# Mutating a minibinder against a cytosolic fatty-acid binding proteins domain-containing protein

The surface this binder covered was a stretch of helix flanked by loops, with hydrophobic side chains lying among acidic and basic ones. It belonged to a target annotated as a cytosolic fatty-acid binding proteins domain-containing protein, possibly represented here by a single domain. All structures and binding effects below are model predictions, not experimental findings.

Target sequence: MTIKLRAHHLLCMLTYIGKGYSVAFTENYDRIIARIAAGEDILIQEGPDDVCQPLLGDSDPHCFRDSVVERDAKAAADVGLLLGKTIQAGDVLTLDGETVARFRGAFGQGTTRTACAGCEWFDLCSTISKADYADTRLQLPSL

Starting 71-residue binder: RELTYADVKRIARRTSLHAHRFDGASASLYVDDDGELVMRFENFKSEQQMNMAMENLYIQLQILLRMEENQ

Predicted structure:
């Protein structure tokens, strides 16, 4: 199976501690994180992704807002610069512990956080990063 | 472990804590010039917004307390 992610979720998952919009949202996200940690491929896509799925039944789903679409573009650009390659819909990624650590290092320096401006979780994610990502659900071995 | 008043005051004196929402509501926790612990709420429209901001700040406090204990 391939996990479908929109680009800004490549960044949000780095600080995910099991908190979110609802129990259904966090239960789904926990399952997705476990699949990523097991080495499952990630397909980058536009629009709502597998993380968004429990939100799609809402009357005004957060994941369709123009501001969220703009965050995807910013995240793809920032991650692309970090990796030295273009990140776009249709790309397939697999994450290992070294790559996640590299993403977290850049996230802690603020260089990949263009997409985080205006996010209601900005300060919490900053605090999690300062605590060296303790309690985060995405945990991969260093080797 | 449970946060105490002394824990919260010590942490907030070292750094102000913030919880901002997309709609402009915000909460902050800090120690003022008189040494008093202050929690400030701005532009909240509902108890739900306030509760979410308080949970956000509480989680940040727990993280920072654990960080201190691991030094």

Initially, the binder's first strand and adjoining loop met target Glu120 and Asp123. Its second helix lay across target Leu124, Thr127 and Ala131, with salt bridges to target Lys19 and Asp135. Each step below mutated the baseline, meaning the best binder so far, and was compared with it.

## Step 1: p.His20Tyr, p.Phe22Asp, p.Asn56Trp and p.Met67Gln

These mutations brought a large predicted loss. Binder His20 had hydrogen-bonded to target Asp123, while binder Phe22 and Met67 had supplied packing. The variant could not be placed reliably, leaving the cause unresolved.

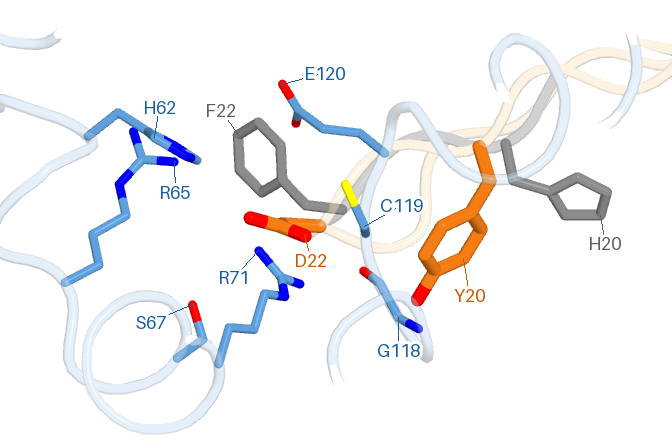
The p.Phe22Asp and p.His20Tyr sites near target Arg71 and Glu120, with old side chains gray, new ones orange and target residues blue. Here and below, any dashes link polar atoms that lie close in one sampled model; the text goes by what most predictions agree on, which may be fewer bonds.

## Step 2: p.Arg21Tyr, p.Phe22Leu, p.Asn56Gln and p.Arg66Phe

A predicted loss followed. Binder Arg21 and Arg66 had formed salt bridges with target Glu120 and Asp135, which neutral rings cannot replace. That may have mattered, although the new pose was uncertain.

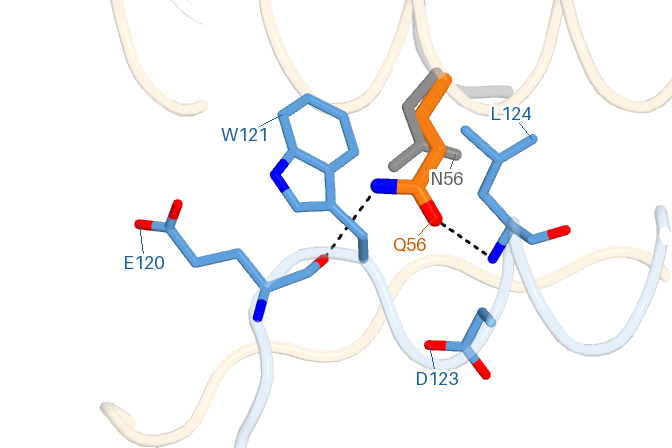
The p.Asn56Gln site with target Glu120, Trp121, Asp123 and Leu124.

## Step 3: p.Arg21Asp and p.Phe22Tyr

This pair gave a predicted loss. Binder Tyr22 found a hydrogen bond to target Arg65, but Asp21 put negative charge beside target Glu120, probably turning attraction into repulsion.

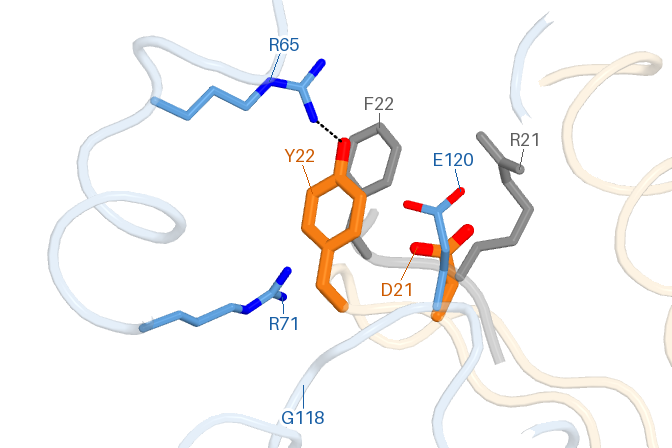
Mutations p.Phe22Tyr and p.Arg21Asp near target Arg65 and Glu120.

## Step 4: p.His20Arg, p.Phe22Asp, p.Phe44Tyr and p.Leu64Lys

The result was a predicted gain, and this variant became the baseline. In the binder's loop, Asp22 traded phenylalanine's packing against target Glu120 for a hydrogen bond to target Ser67 and a salt bridge with target Arg71. A carboxylate suits that polar, basic pair.

Binder Arg20 exchanged histidine's bond to target Asp123 for a backbone-to-backbone bond with Glu120, whose backbone also engaged binder Asn56. Binder Lys64 kept the packing on target Thr127, binder Gln60 lost hold of that threonine, and binder Tyr44 made no lasting contact. No single mutation can take the credit, and Asp22 had also appeared in step 1.

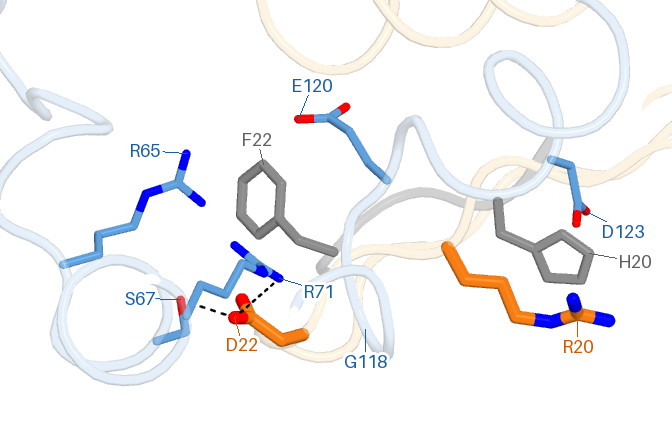
Mutations p.Phe22Asp and p.His20Arg with target Ser67, Arg71, Glu120 and Asp123.

## Step 5: p.Lys64Phe and p.Met67Pro

Together these caused a large predicted loss, with no dependable pose. Binder Lys64 had rested on target Thr127, and Met67 on target Lys130 and Ala131. Proline lacks a backbone NH and may have distorted the helix end.

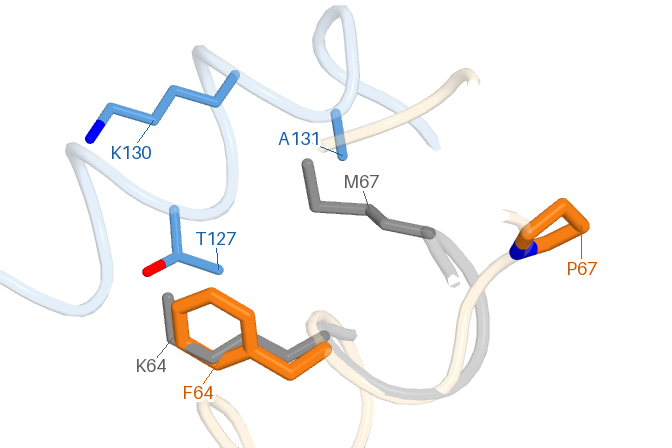
Mutations p.Met67Pro and p.Lys64Phe overlaid on the earlier pose, beside target Thr127, Lys130 and Ala131.

## Step 6: p.Glu55Met, p.Ile59Leu, p.Gln60Asp and p.Arg66Lys

The predicted loss was large. Yet binder Met55 packed against target Lys19, Gly20 and Trp121, Leu59 reached target Ile17, Asp60 hydrogen-bonded to target Thr127, and Lys66 preserved the bridge to target Asp135. Removing an acid near target Lys19 and adding one near target Asp123 may have hurt, but the contacts offered no clear explanation.

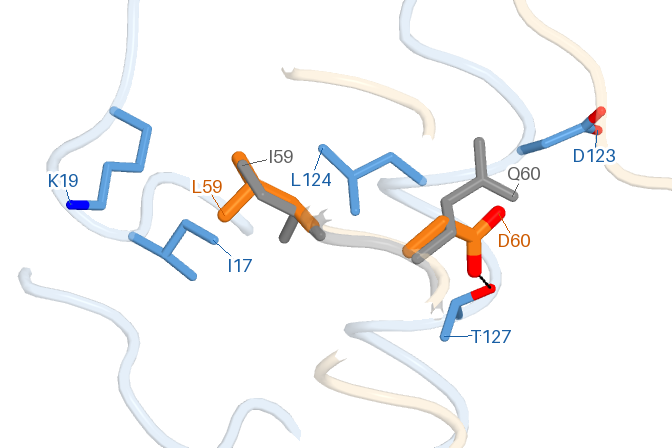
Mutations p.Ile59Leu and p.Gln60Asp with target Ile17, Lys19, Asp123, Leu124 and Thr127.

## Step 7: p.Phe41Ile and p.Ile59Leu

This combination produced a predicted gain and became the baseline. Binder Leu59 retained isoleucine's contacts with target Lys19 and Leu124 and added Ile17. Leucine branches farther from the backbone and favors helices, so it plausibly fitted this hydrophobic patch better. Binder position 41, in the third strand, made no sustained target contact before or after, though an indirect contribution remained possible.

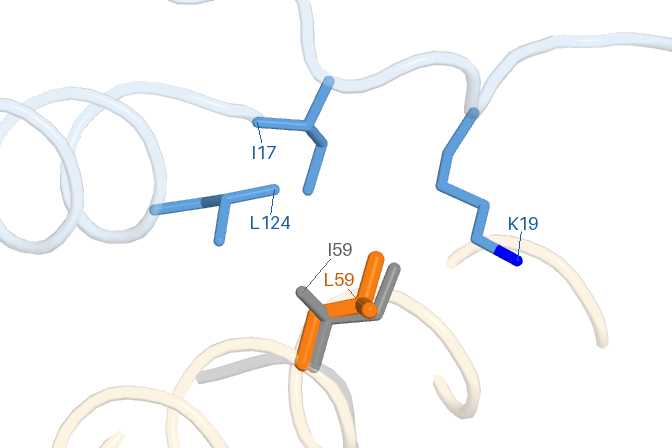
The p.Ile59Leu site among target Ile17, Lys19 and Leu124.

## Step 8: p.Arg21His and p.Asp22Tyr

A large predicted loss came next. Binder His21 hydrogen-bonded to target Glu120 in place of a salt bridge, and Tyr22 engaged target Arg65 instead of Ser67 and Arg71. The neutral contacts apparently could not replace the charge pairs.

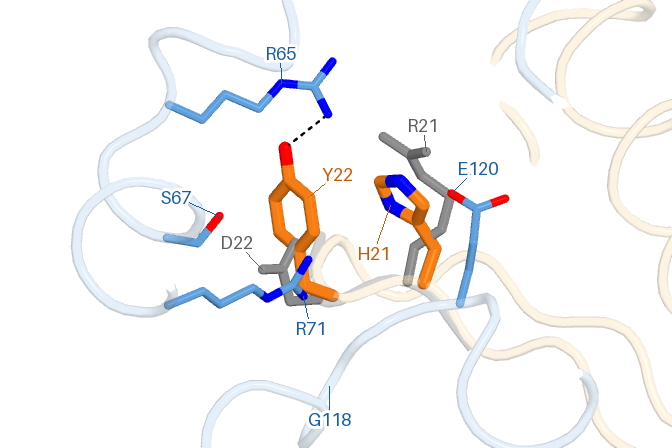
Mutations p.Asp22Tyr and p.Arg21His near target Arg65, Ser67, Arg71 and Glu120.

## Step 9: p.His18Met, p.Met52Leu, p.Asn56Gln and p.Met67Gln

This set showed a large predicted loss. Binder Met52 had packed against target Tyr21 and Trp121, while Asn56 had bonded to the backbone of target Glu120. Even conservative replacements might upset that fit, but no trustworthy pose was available to check.

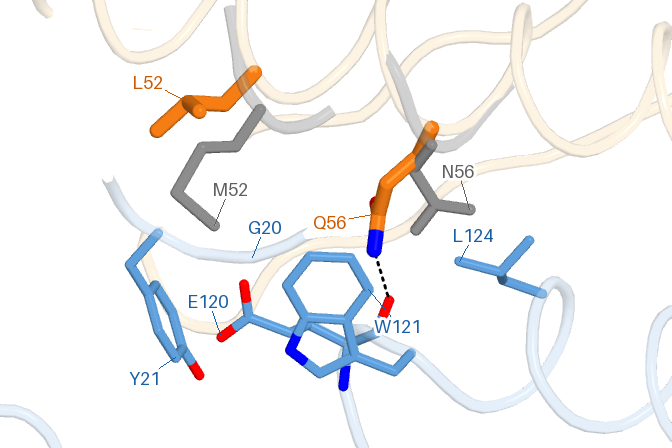
Mutations p.Asn56Gln and p.Met52Leu with target Tyr21, Glu120 and Trp121.

## Step 10: p.Ala19Gln and p.Ile63Val

Here there was a predicted loss. The smaller binder Val63 still touched target Thr127 and Ile128. Binder Gln19 bonded to the backbone of target Glu120, while Asn56 lost that bond and its packing on target Trp121, suggesting competition for the same spot.

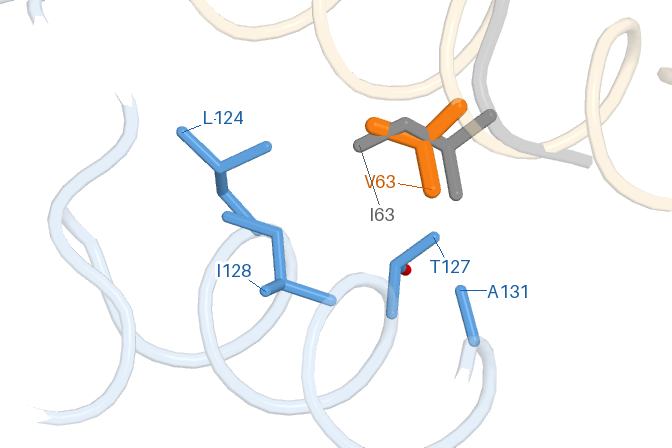
The p.Ile63Val site beside target Leu124, Thr127, Ile128 and Ala131.

## Step 11: p.Arg21Ser and p.Leu59Glu

These changes led to a large predicted loss and an unresolved pose. Binder Ser21 could not replace the salt bridge with target Glu120, and Glu59 was probably ill suited to hydrophobic target Ile17 and Leu124.

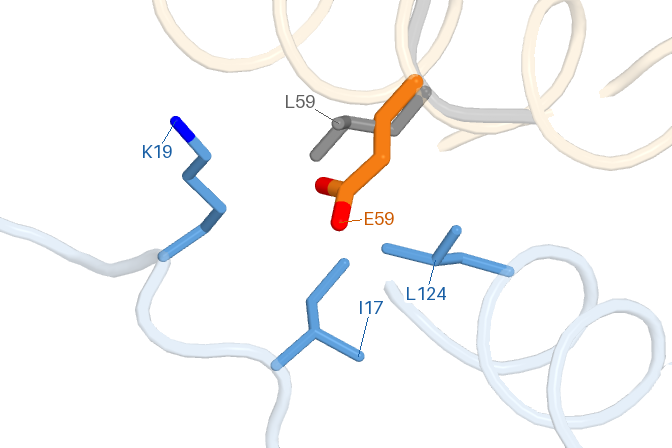
The p.Leu59Glu variant overlaid on the earlier pose, with target Ile17, Lys19 and Leu124.

## Step 12: p.Ala19Leu and p.Glu55Lys

The outcome was a large predicted loss. Binder Leu19, like alanine, only grazed target Glu120. The likelier cause was binder Lys55, which gave up glutamate's salt bridge with target Lys19 and merely brushed Gly20.

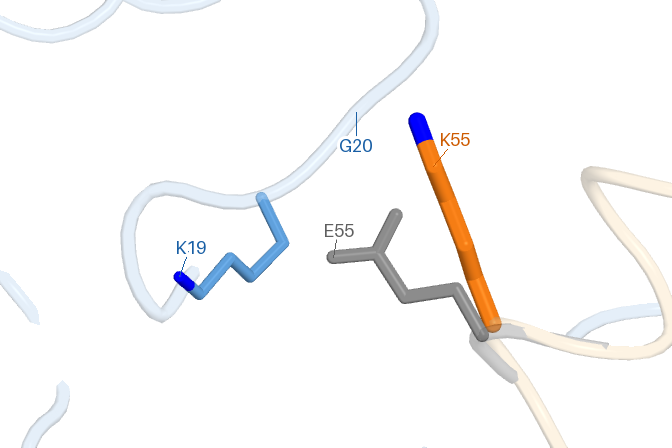
The p.Glu55Lys site near target Lys19 and Gly20.

## Step 13: p.His18Phe, p.Arg20His, p.Asp22Arg and p.Asn56Ser

This variant suffered a large predicted loss. Binder Arg22 lay against target Gly118, abandoning Ser67 and the similarly charged Arg71. Binder Ser56 still touched target Trp121 but lost the bond to Glu120, perhaps through shorter reach. A backbone bond from binder His20 to target Asp123 apparently did not compensate.

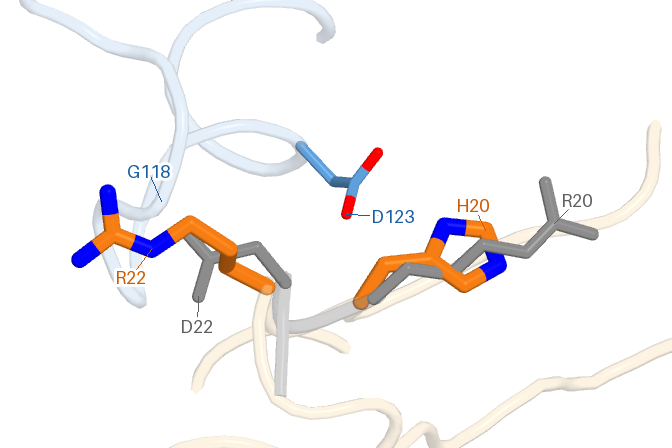
Mutations p.Asp22Arg and p.Arg20His near target Gly118 and Asp123, with the old binder overlaid on the new pose.

## Step 14: p.Arg21Tyr, p.Glu55Met, p.Ile63Val and p.Lys64Arg

A large predicted loss accompanied these mutations. Binder Tyr21 and Met55 offered packing in place of salt bridges to target Glu120 and Lys19, probably a poor exchange. Binder Val63 kept its partners, while Arg64 brought positive charge close to target Lys130.

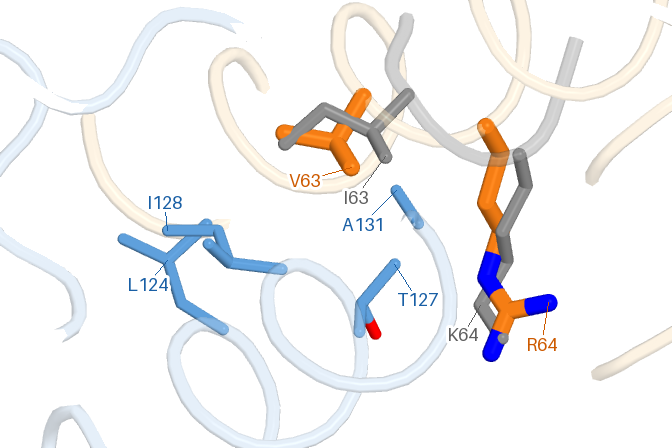
Mutations p.Ile63Val and p.Lys64Arg beside target Leu124, Thr127, Ile128 and Ala131.

## Step 15: p.Glu55Gln and p.Gln60Phe

The pair registered a large predicted loss. Binder Gln55 swapped the bridge to target Lys19 for a bond to the backbone of target Gly20, and Phe60 retained target Leu124 but not Asp123. The binder shifted, possibly to accommodate the ring, and its distant Asp22 lost target Ser67 and Arg71.

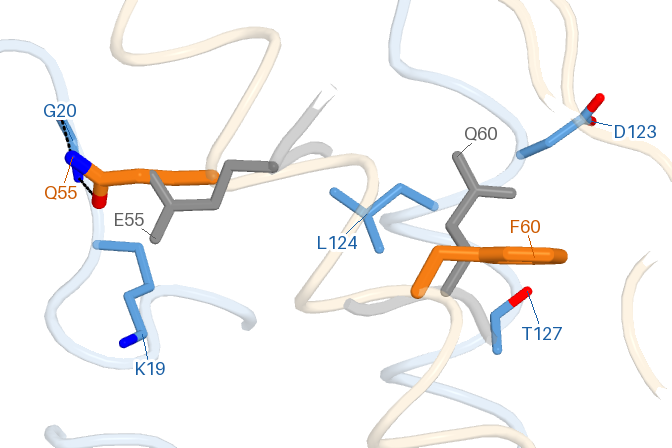
Mutations p.Gln60Phe and p.Glu55Gln near target Lys19, Gly20, Asp123 and Leu124.

## Step 16: p.Arg21Leu, p.Gln48Tyr, p.Met52Phe and p.Glu55Gln

The model returned a large predicted loss. Binder Leu21 and Gln55 gave up the salt bridges to target Glu120 and Lys19, while Tyr48 stayed peripheral. Binder Phe52 traded target Tyr21 for Glu120 and may have crowded binder Asn56, which lost its contacts.

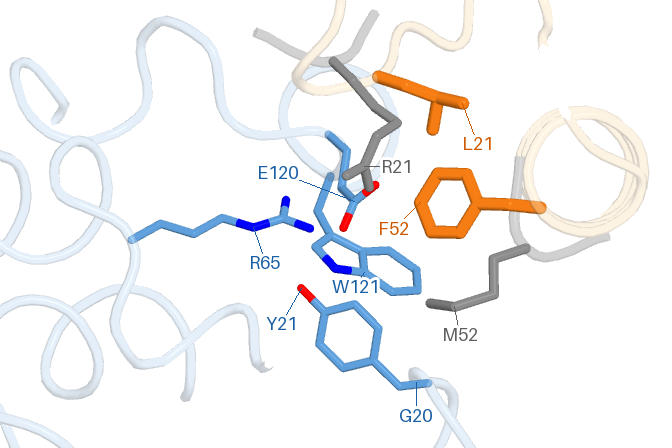
Mutations p.Met52Phe and p.Arg21Leu with target Tyr21, Arg65, Glu120 and Trp121.

## Step 17: p.Met52Leu, p.Asn56Lys, p.Ile63Gln and p.Met67Val

These helix mutations yielded a large predicted loss, without a credible pose. All altered packing residues of the binder, and polar Gln63 may have been a poor partner for target Ile128.

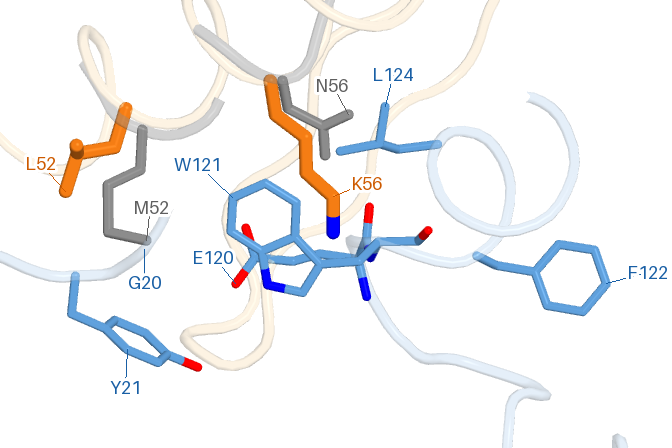
Mutations p.Asn56Lys and p.Met52Leu overlaid on the earlier pose, near target Tyr21, Glu120 and Trp121.

## Step 18: p.Asn56Asp and p.Arg66Tyr

The predicted loss here was large, and the placement uncertain. Binder Asp56 lacked the amide donor that had presumably bonded to the backbone of acidic target Glu120. Binder Tyr66 could not form a salt bridge with target Asp135.

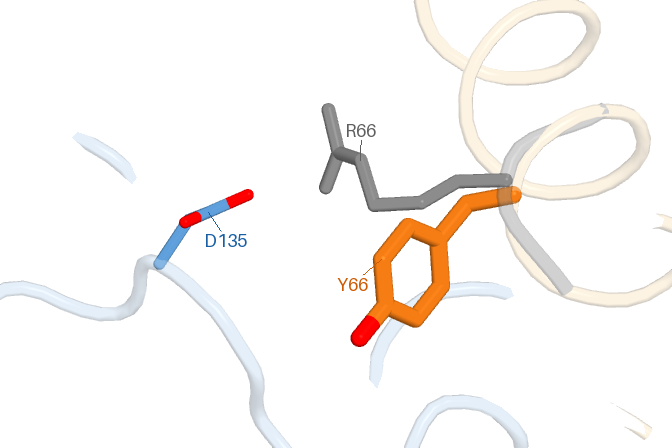
The p.Arg66Tyr variant overlaid on the earlier pose, beside target Asp135.

## The resulting design

The step 7 baseline was the overall best, with a confidently modelled interface and a large predicted gain over the start. It carried p.His20Arg, p.Phe22Asp, p.Phe41Ile, p.Phe44Tyr, p.Ile59Leu and p.Leu64Lys.

Final binder: RELTYADVKRIARRTSLHARRDDGASASLYVDDDGELVMRIENYKSEQQMNMAMENLYLQLQIKLRMEENQ

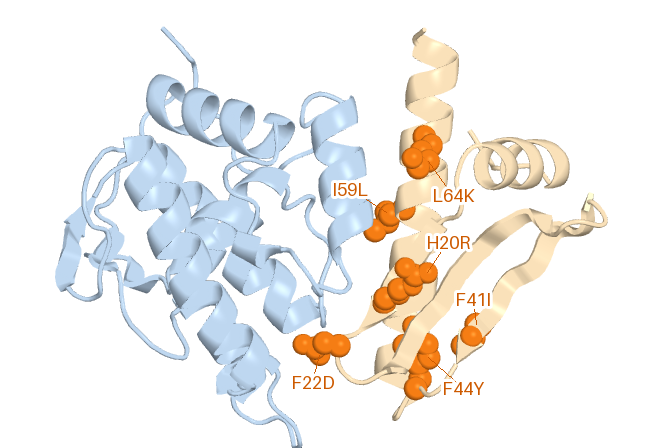
The whole final complex, with the target pale blue, the binder pale orange and side chains differing from the start as orange spheres.

## What this target wants

The predictions favored a hydrophobic helix face: binder Met52 against target Tyr21 and Trp121, Leu59 against Ile17 and Leu124, Ile63 against Thr127 and Ile128, and Met67 against Lys130 and Ala131. Binder Gln60 and Lys64 added packing, and Asn56 supplied a compact amide for the backbone of target Glu120.

Around that face, they favored complementary charges: binder Arg21 for target Glu120, Asp22 for Arg71 and nearby Ser67, Glu55 for Lys19, and Arg66 for Asp135.

They disfavored neutralizing or reversing those charges, replacing Asn56, putting polar groups at binder positions 59 or 63, and introducing proline into the helix. Because mutations always came in groups, these preferences are inferences from the combinations tried.